The target is a TraR/DksA C4-type zinc finger protein from Shewanella. The site is mostly helical, with a few loop residues, and mixes acidic, polar and hydrophobic side chains.

Target sequence: MKTDNIVDKLSKIEIDLKTQAQRFLPHNMAHLNLQTHTISQSIQLMTETLGKKHPITLQLIQLDAAWCQLEMGLYGLCSDCEIQINHQVLEQFPLKQRCSSCEEKHLHLAHKRKLSHC

The binder is an antibody Fv with a heavy chain (HC) and a light chain (LC), each numbered sequentially as shown.

Starting design: VH: QVQLQQSGPGLVKPSQTLSLTCGISGDSITSSLIAWNWLRQSPSRGLEWLGRTYYVGSWRNDYAVSMKSRITINPDTSRNQFSLQLNSVTPEDTAVYYCARMKTLKPGDTVGKIDVWGRGTLVTVSS VL: QSVLTQPPSASGTPGQRVTISCSGSSSNIGTGVVNWYQQVPGKPPKLLIYYHIRKASGVSDRFSGSKSGTSASLAISGLQSEDEADYYCEAPDSNTNDAVFGGGTKLTVL

A model of the two together, with the target as the first chain:
């Protein structure tokens, strides 16, 4: 996947996710514009309003990780074992962080601290 | 923090060679995912990219199409610096010259951001 | 002529929203990332927005970027006197590997 292509994809995903997240804000927060927030600010707000396990919150967390991996030169590598994630999988799921075997192991261990702090 | 320190003469005569040097502190000239750039700025032309040098197992250079015939950028690993030479200057080369760090997303990639700038050196080309 | 086209000037009053356009082609903005730089008089340029939409460290939430097709835009909301500066867009050219810049936009706060 070309680097320019992934920047376009991540940027579109960010805009779409923040648009979706905006619709979940309670009325007393309707004045906020999530498009101007950082992803970290959006994650914090969605965690407080929808919970950490909500699909929007989880996707924002994955998006943050994907941007961090990209800026570290690690995008497309499994965050656990560093093998290249299948390119066709990344075309379809640009936020995928782990290869299939490591994803299976991760679900059993429930750890989320790798490469997410940019 | 990364800082860039420029040096070189501020006055150059037409047809001579403009020579500038940029010293790097807080980073290594061979750093991964980094390209070292020269740019210039004048009132008539605005901000122009001139070229870059970077290390990806070997040294590579990219030069602006408009400058290729006259420009050389050389790294000096032992001094942690890189230089600009621009041959056969005319008064149209009068500008503030900047060295700058570009952080890239892949080794040798053109996709990146210029996140650290030198202070600039005014070079006047005049008789 | 600059490769990317920006208006030479823009203006607004304090509190207003101002946008600065940047027009390119399929070989630069269309396929590449867009970065924005702010230059206060007497100082070097400073990275403001990178990769179309992301803010550089320390940049106010009042600044935002966007890209559509072969064009990009910088928006400044809640305009303040300190925003008076020159603004440059930049993108890579996929054919030459050049970094290409807009001509710059001088923003005046009235």
């Amino acid at each position: 996947m070309k680097t320019d292509n992934i920047v376009d994809k991540l940027s579109k995903i960010e805009i779409d996710l923040k648009t979706q997240a905006q619709r979940f804000l309670p009325h007393n927060m309707a004045h906020l514009n999530l498009q101007t927030h950082t992803i970290s600010q959006s994650i914090q707000l969605m965690t407080e309003t929808l919970g950490k396990k909500h699909p929007i919150t989880l996707q924002l967390i994955q998006l943050d990780a994907a941007w961090c991996q990209l800026e570290m030169g690690l995008y497309g590598l499994c965050s656990d074992c560093e093998i290249q994630i299948n390119h066709q999988v990344l075309e379809q799921f640009p936020l995928k962080q782990r290869c299939s075997s490591c994803e299976e192991k991760h679900l059993h261990l429930a750890h989320k601290r790798k490469l997410s702090h940019c | 923090q990364v800082q860039l320190q420029q040096s070189g003469p501020g006055l150059v005569k037409p047809s001579q060679t403009l020579s500038l040097t940029c010293g790097i502190s807080g980073d290594s000239i061979t750093s991964s995912l980094i390209a070292w750039n020269w740019l210039r700025q004048s009132p008539s032309r605005g901000l122009e990219w001139l070229g870059r040098t970077y290390y990806v197992g070997s040294w590579r250079n990219d030069y602006a199409v408009s400058m290729k015939s006259r420009i050389t950028i050389n790294p000096d690993t032992s001094r942690n610096q890189f230089s600009l030479q621009l041959n056969s200057v005319t008064p149209e080369d009068t500008a503030v010259y900047y060295c700058a760090r570009m952080k890239t997303l892949k080794p040798g990639d053109t996709v990146g951001k210029i996140d650290v700038w030198g202070r600039g050196t005014l070079v006047t080309v005049s008789s | 002529q600059s490769v990317l086209t920006q208006p030479p000037s823009a203006s607004g009053t304090p509190g207003q929203r101002v946008t600065i356009s940047c027009s390119g082609s399929s070989s630069n903005i269309g396929t590449g990332v867009v970065n924005w730089y702010q230059q206060v008089p007497g100082k070097p340029p400073k990275l403001l927005i990178y990769y179309h939409i992301r803010k550089a460290s320390g940049v106010s939430d009042r600044f935002s970027g966007s890209k559509s097709g072969t064009s990009a835009s910088l928006a400044i909301s809640g305009l303040q006197s300190e925003d008076e500066a020159d603004y440059y867009c930049e993108a890579p050219d996929s054919n030459t590997n050049d970094a290409v810049f807009g001509g710059g936009t001088k923003l005046t706060v009235l």

All structures and outcomes here are computed predictions, and none has been checked by experiment. Binder residues carry an HC or LC label, and unlabelled residues belong to the target. Each step is compared with the baseline, the best design so far.

## Step 1: LC R54Q

Is LC R54Q a gain-of-affinity mutation?

Prediction: No, it greatly reduces modelled affinity. LC Arg54, in CDR-L2, lies against Trp67 and forms a salt bridge with Glu71. With glutamine, the binder cannot be placed reliably on the target, plausibly because a shorter, neutral side chain cannot replace that charge pairing. The starting design remains the baseline.

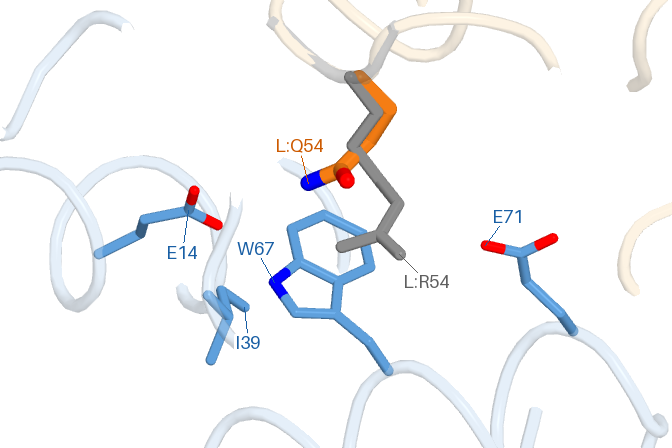
LC R54Q is overlaid on the earlier pose, with the old side chain gray, the new one orange, and target Glu14, Ile39, Trp67 and Glu71 blue. Throughout, dashed lines are the polar contacts of just the one model drawn; only those that persist from model to model count as bonds in the text.

## Step 2: HC K106A

Does the HC K106A variant bind more tightly than the baseline?

Prediction: No, it is expected to bind about as tightly. HC Lys106, in CDR-H3, only grazes Met1 and Thr3, and alanine still brushes Thr3. Nearby, HC Val111 loses its packing against Thr3. The long lysine side chain seems to contribute little here, and the mutation is not kept.

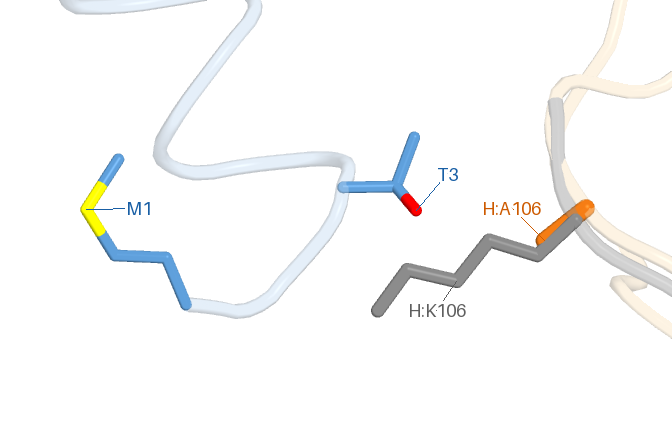
HC K106A is shown with target Met1 and Thr3.

## Step 3: HC D109E

What would you expect from HC D109E?

Prediction: Expect stronger binding, probably. Aspartate and glutamate at this CDR-H3 position both hydrogen-bond to Thr3. Elsewhere, HC Val111 gains contact with Asp4, while LC Tyr50 stops packing against Glu71. Glutamate's extra methylene may let the loop settle more comfortably while preserving the charge and hydrogen bond. This variant becomes the baseline.

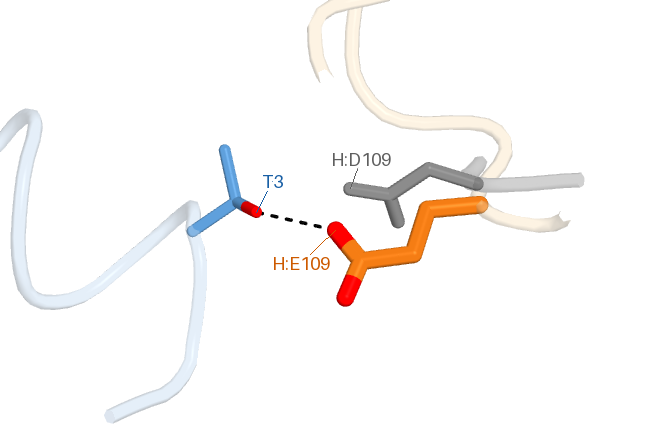
HC D109E is shown with target Thr3.

## Step 4: LC I53T

Is LC I53T likely to harm binding?

Prediction: Yes, the predicted harm is large. LC Ile53, in CDR-L2, rests against Ser11 and Glu14, whereas the threonine variant has no dependable bound arrangement. Although these target residues are polar, their carbon atoms offer a packing surface that the smaller, more polar threonine probably covers less well. The baseline stands.

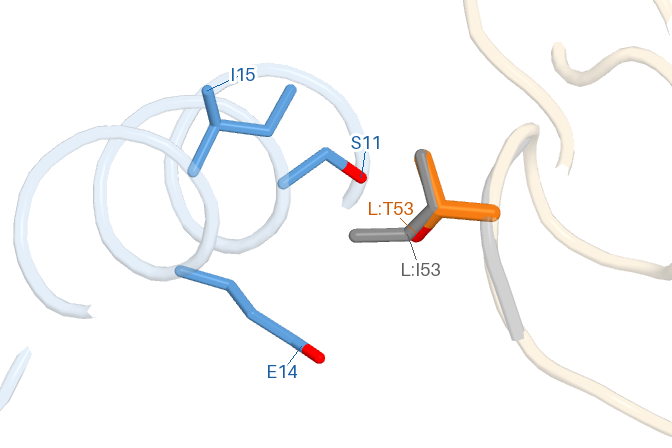
LC I53T is overlaid on the earlier pose beside target Ser11, Glu14 and Ile15.

## Step 5: HC L105M and LC H52L

Could HC L105M with LC H52L weaken the interaction?

Prediction: Yes, the pair is expected to weaken it severely. In the baseline, HC Leu105 of CDR-H3 contacts Thr3, Leu70 and Glu71. LC His52 of CDR-L2 sits against Val7 and hydrogen-bonds to Asp8. The variant yields no trustworthy complex. Leucine cannot supply histidine's hydrogen bond, but either mutation could be responsible, and neither is kept.

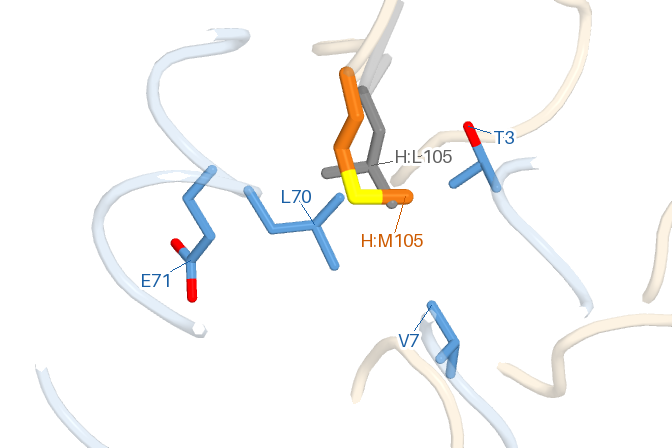
HC L105M is shown with target Thr3, Val7, Leu70 and Glu71.

## Step 6: HC L33V and HC E109K

Your budget covers only variants that improve binding. Does HC L33V with HC E109K qualify?

Prediction: It doesn't; computed binding falls sharply. HC Leu33, in CDR-H1, lightly touches Glu71, Met72 and Gly73, and HC Glu109 hydrogen-bonds to Thr3. After the mutations, the binder's placement is uncertain. Valine shortens one side chain, while lysine reverses the other's charge and cannot accept a hydrogen bond. This step alone cannot separate those effects, and the baseline is unchanged.

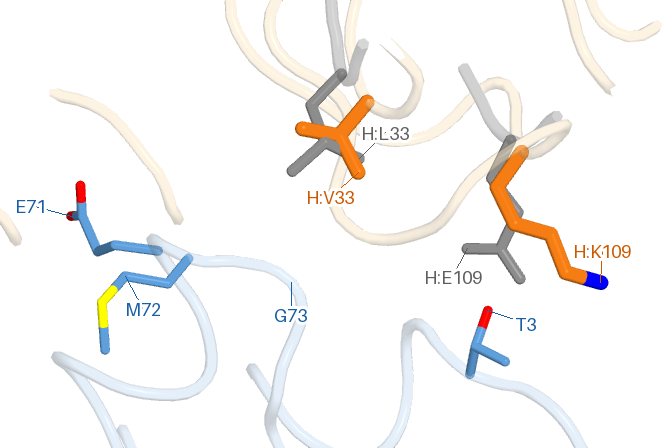
HC L33V and HC E109K are shown with target Thr3, Glu71, Met72 and Gly73.

## Step 7: LC R54I

Is LC R54I a gain-of-affinity mutation?

Prediction: No, predicted affinity drops steeply, and no convincing binding mode emerges. Isoleucine could in principle pack against Trp67, but it cannot reproduce arginine's salt bridge to Glu71. Since polar glutamine and hydrophobic isoleucine both fare badly, the position appears to need arginine's reach, its charge or both. LC Arg54 stays.

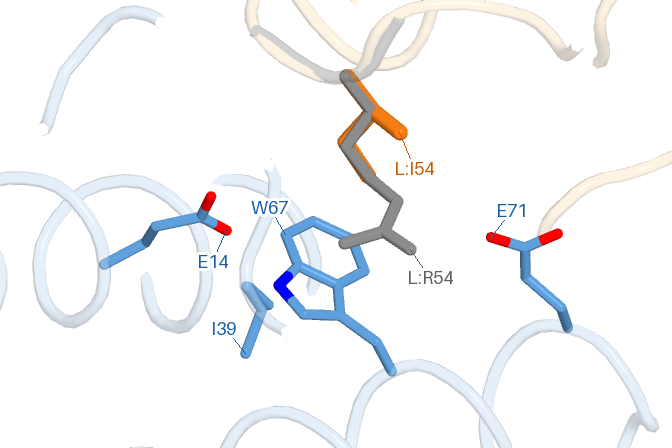
LC R54I is overlaid on the earlier pose beside target Glu14, Ile39, Trp67 and Glu71.

## Step 8: HC L33V

Does a variant with HC L33V alone bind more tightly than the baseline?

Prediction: No, it is modelled to bind less tightly. Leucine's light touch on Glu71, Met72 and Gly73 gives way to no consistent contact. HC Leu105 and LC Tyr51 also lose packing against Glu71, as does HC Val111 against Asp4, so HC Leu33 may help position its neighbours. The loss is milder than in step 6, suggesting that HC E109K adds harm there. The mutation is dropped.

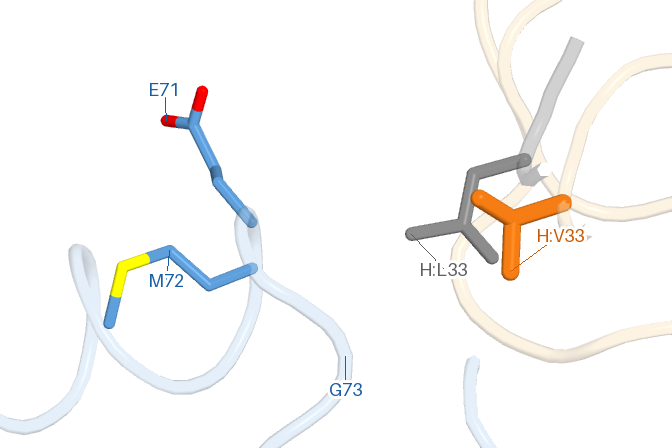
HC L33V is shown with target Glu71, Met72 and Gly73.

## Step 9: LC H52F

What would you expect if LC H52F were applied to the binder?

Prediction: Expect much weaker binding, with no reliable docking. Phenylalanine keeps a ring that might lie against Val7, but it lacks the nitrogens that let histidine hydrogen-bond to Asp8. That polar bond probably matters, a reading also consistent with leucine in step 5. LC His52 stays.

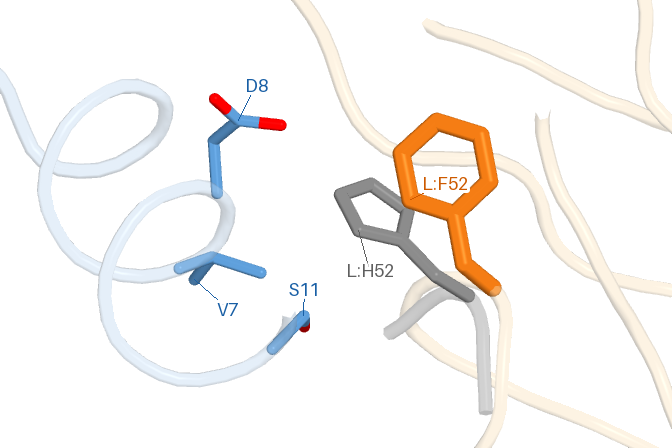
LC H52F is shown with target Val7, Asp8 and Ser11.

## Step 10: HC L105V

Is HC L105V likely to harm binding?

Prediction: No, it is predicted to be beneficial. Valine retains leucine's packing against Thr3 and Leu70 but gives up Glu71. LC Tyr50 regains its packing against Glu71, and LC Tyr51 trades Glu71 for Val7. A more compact hydrophobic side chain may leave these tyrosines room to fit better. The mutation joins HC D109E in the baseline.

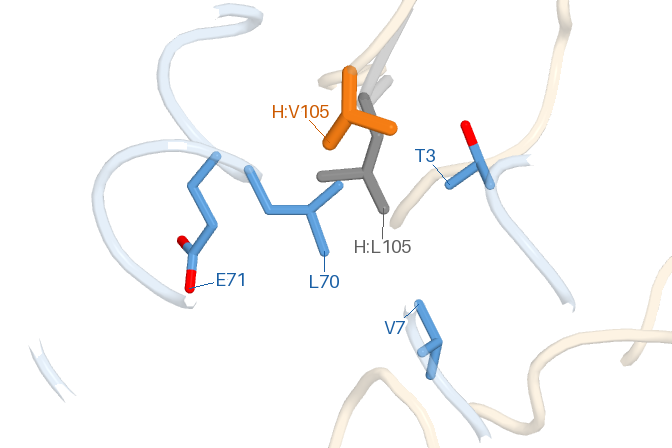
HC L105V is shown with target Thr3, Val7, Leu70 and Glu71.

## Step 11: HC E109G and HC V111I

Could HC E109G with HC V111I weaken the interaction?

Prediction: Yes, the modelled interaction weakens greatly. In the baseline, HC Glu109 hydrogen-bonds to Thr3 and HC Val111 presses against it. Neither replacement holds a lasting contact, the binder shifts, and HC Val105 also loses Thr3. Glycine may loosen CDR-H3 and isoleucine may crowd it, but their separate effects are unknown. Both are discarded.

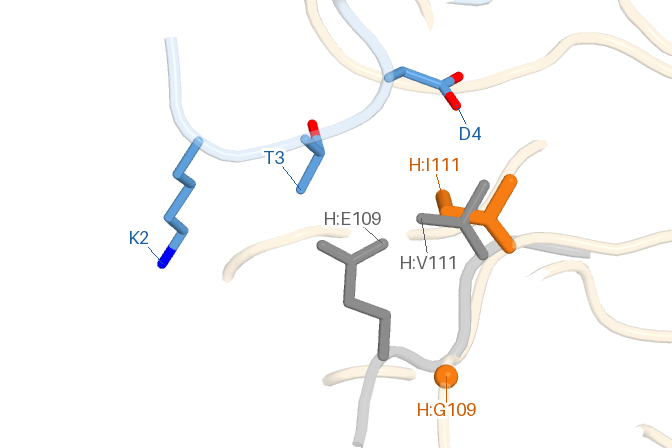
HC V111I and HC E109G are shown with target Lys2, Thr3 and Asp4.

## Step 12: HC K113H and LC G32R

You can afford only variants that improve binding. Does HC K113H with LC G32R qualify?

Prediction: It qualifies; computed binding goes up. In CDR-H3, HC Lys113 forms a salt bridge with Glu71, whereas histidine makes no persistent target contact. In CDR-L1, LC Gly32 scarcely reaches Asp4, whereas arginine packs against it and forms a salt bridge. The new charge pair may outweigh the lost one, although neither mutation is tested alone. Both enter the baseline.

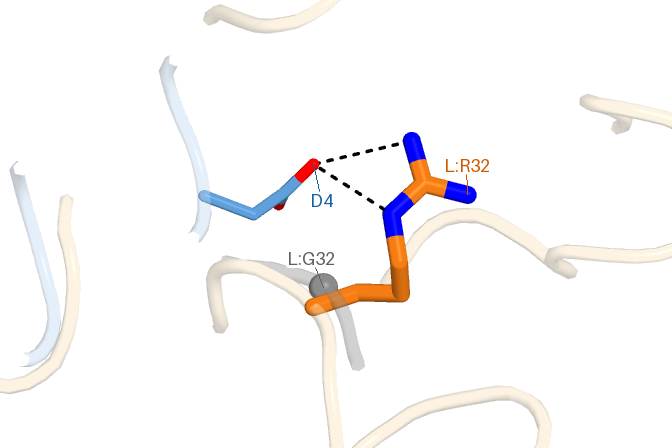
LC G32R is shown with target Asp4.

## Step 13: LC Y50M and LC R54E

Is LC Y50M with LC R54E a gain-of-affinity combination?

Prediction: No, predicted affinity is far lower, and the complex has no well-defined arrangement. LC Tyr50, a framework residue, hydrogen-bonds to Glu71 and rests against it, while LC Arg54 engages Glu71 and Trp67. Methionine removes the hydroxyl, and glutamate likely brings repulsion from Glu71. The result fits the earlier arginine replacements but does not isolate either mutation. The baseline stands.

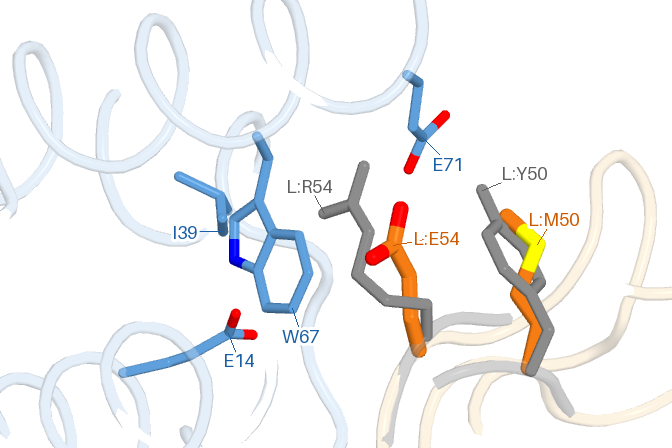
LC R54E and LC Y50M are overlaid on the earlier pose beside target Glu14, Ile39, Trp67 and Glu71.

## Step 14: LC Y50H

Does the LC Y50H variant bind more tightly than the baseline?

Prediction: No, it is expected to bind less tightly. Tyrosine's hydrogen bond and packing with Glu71 dwindle to a glancing contact. Histidine is also aromatic and polar, but it is probably too short to reach as the tyrosine hydroxyl does. LC Tyr50 stays.

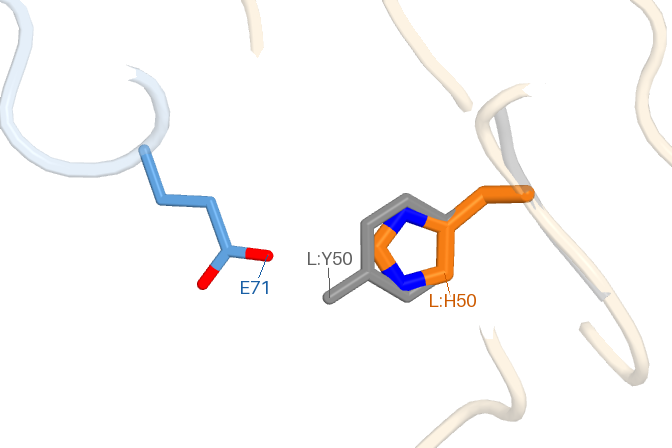
LC Y50H is shown with target Glu71.

## What this target wants

The best design comes from step 12 and carries HC L105V, HC D109E, HC K113H and LC G32R. Its predicted binding is far better than the starting design's, and its interface is modelled with confidence.

Final design: VH: QVQLQQSGPGLVKPSQTLSLTCGISGDSITSSLIAWNWLRQSPSRGLEWLGRTYYVGSWRNDYAVSMKSRITINPDTSRNQFSLQLNSVTPEDTAVYYCARMKTVKPGETVGHIDVWGRGTLVTVSS VL: QSVLTQPPSASGTPGQRVTISCSGSSSNIGTRVVNWYQQVPGKPPKLLIYYHIRKASGVSDRFSGSKSGTSASLAISGLQSEDEADYYCEAPDSNTNDAVFGGGTKLTVL

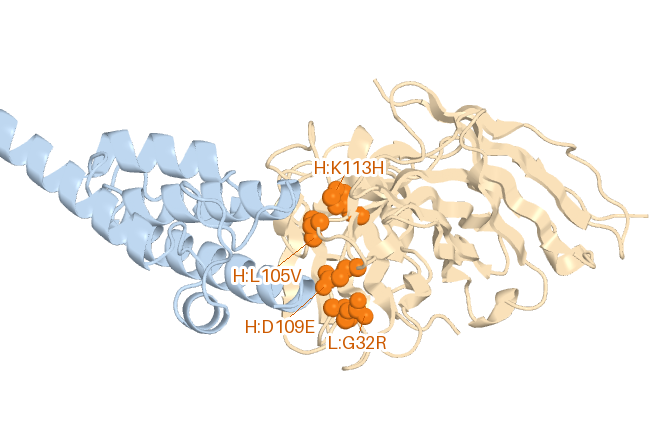
The whole final complex shows the target in pale blue, the binder in pale orange, and side chains that differ from the start as orange spheres.

The predictions favor a light chain that meets the target's acidic residues with positive charges and hydrogen-bond donors. LC Arg54 and LC Tyr50 serve Glu71, LC His52 serves Asp8, and LC Arg32, tested only alongside HC His113, pairs with Asp4. Hydrophobic LC Ile53 covers Ser11 and Glu14. On the heavy chain, they favor a close fit around Thr3, with compact hydrophobic HC Val105 and HC Val111 beside hydrogen-bonding HC Glu109.

They disfavor neutral or acidic replacements for LC Arg54, a nonpolar ring in place of LC His52, and smaller side chains at LC Tyr50, LC Ile53 or HC Leu33. Combinations that remove the acidic side chain of HC Glu109 also fare poorly. Contact type alone is an incomplete guide: the best predicted design does without the salt bridge of HC Lys113, yet shortening the lightly touching HC Leu33 carries a cost.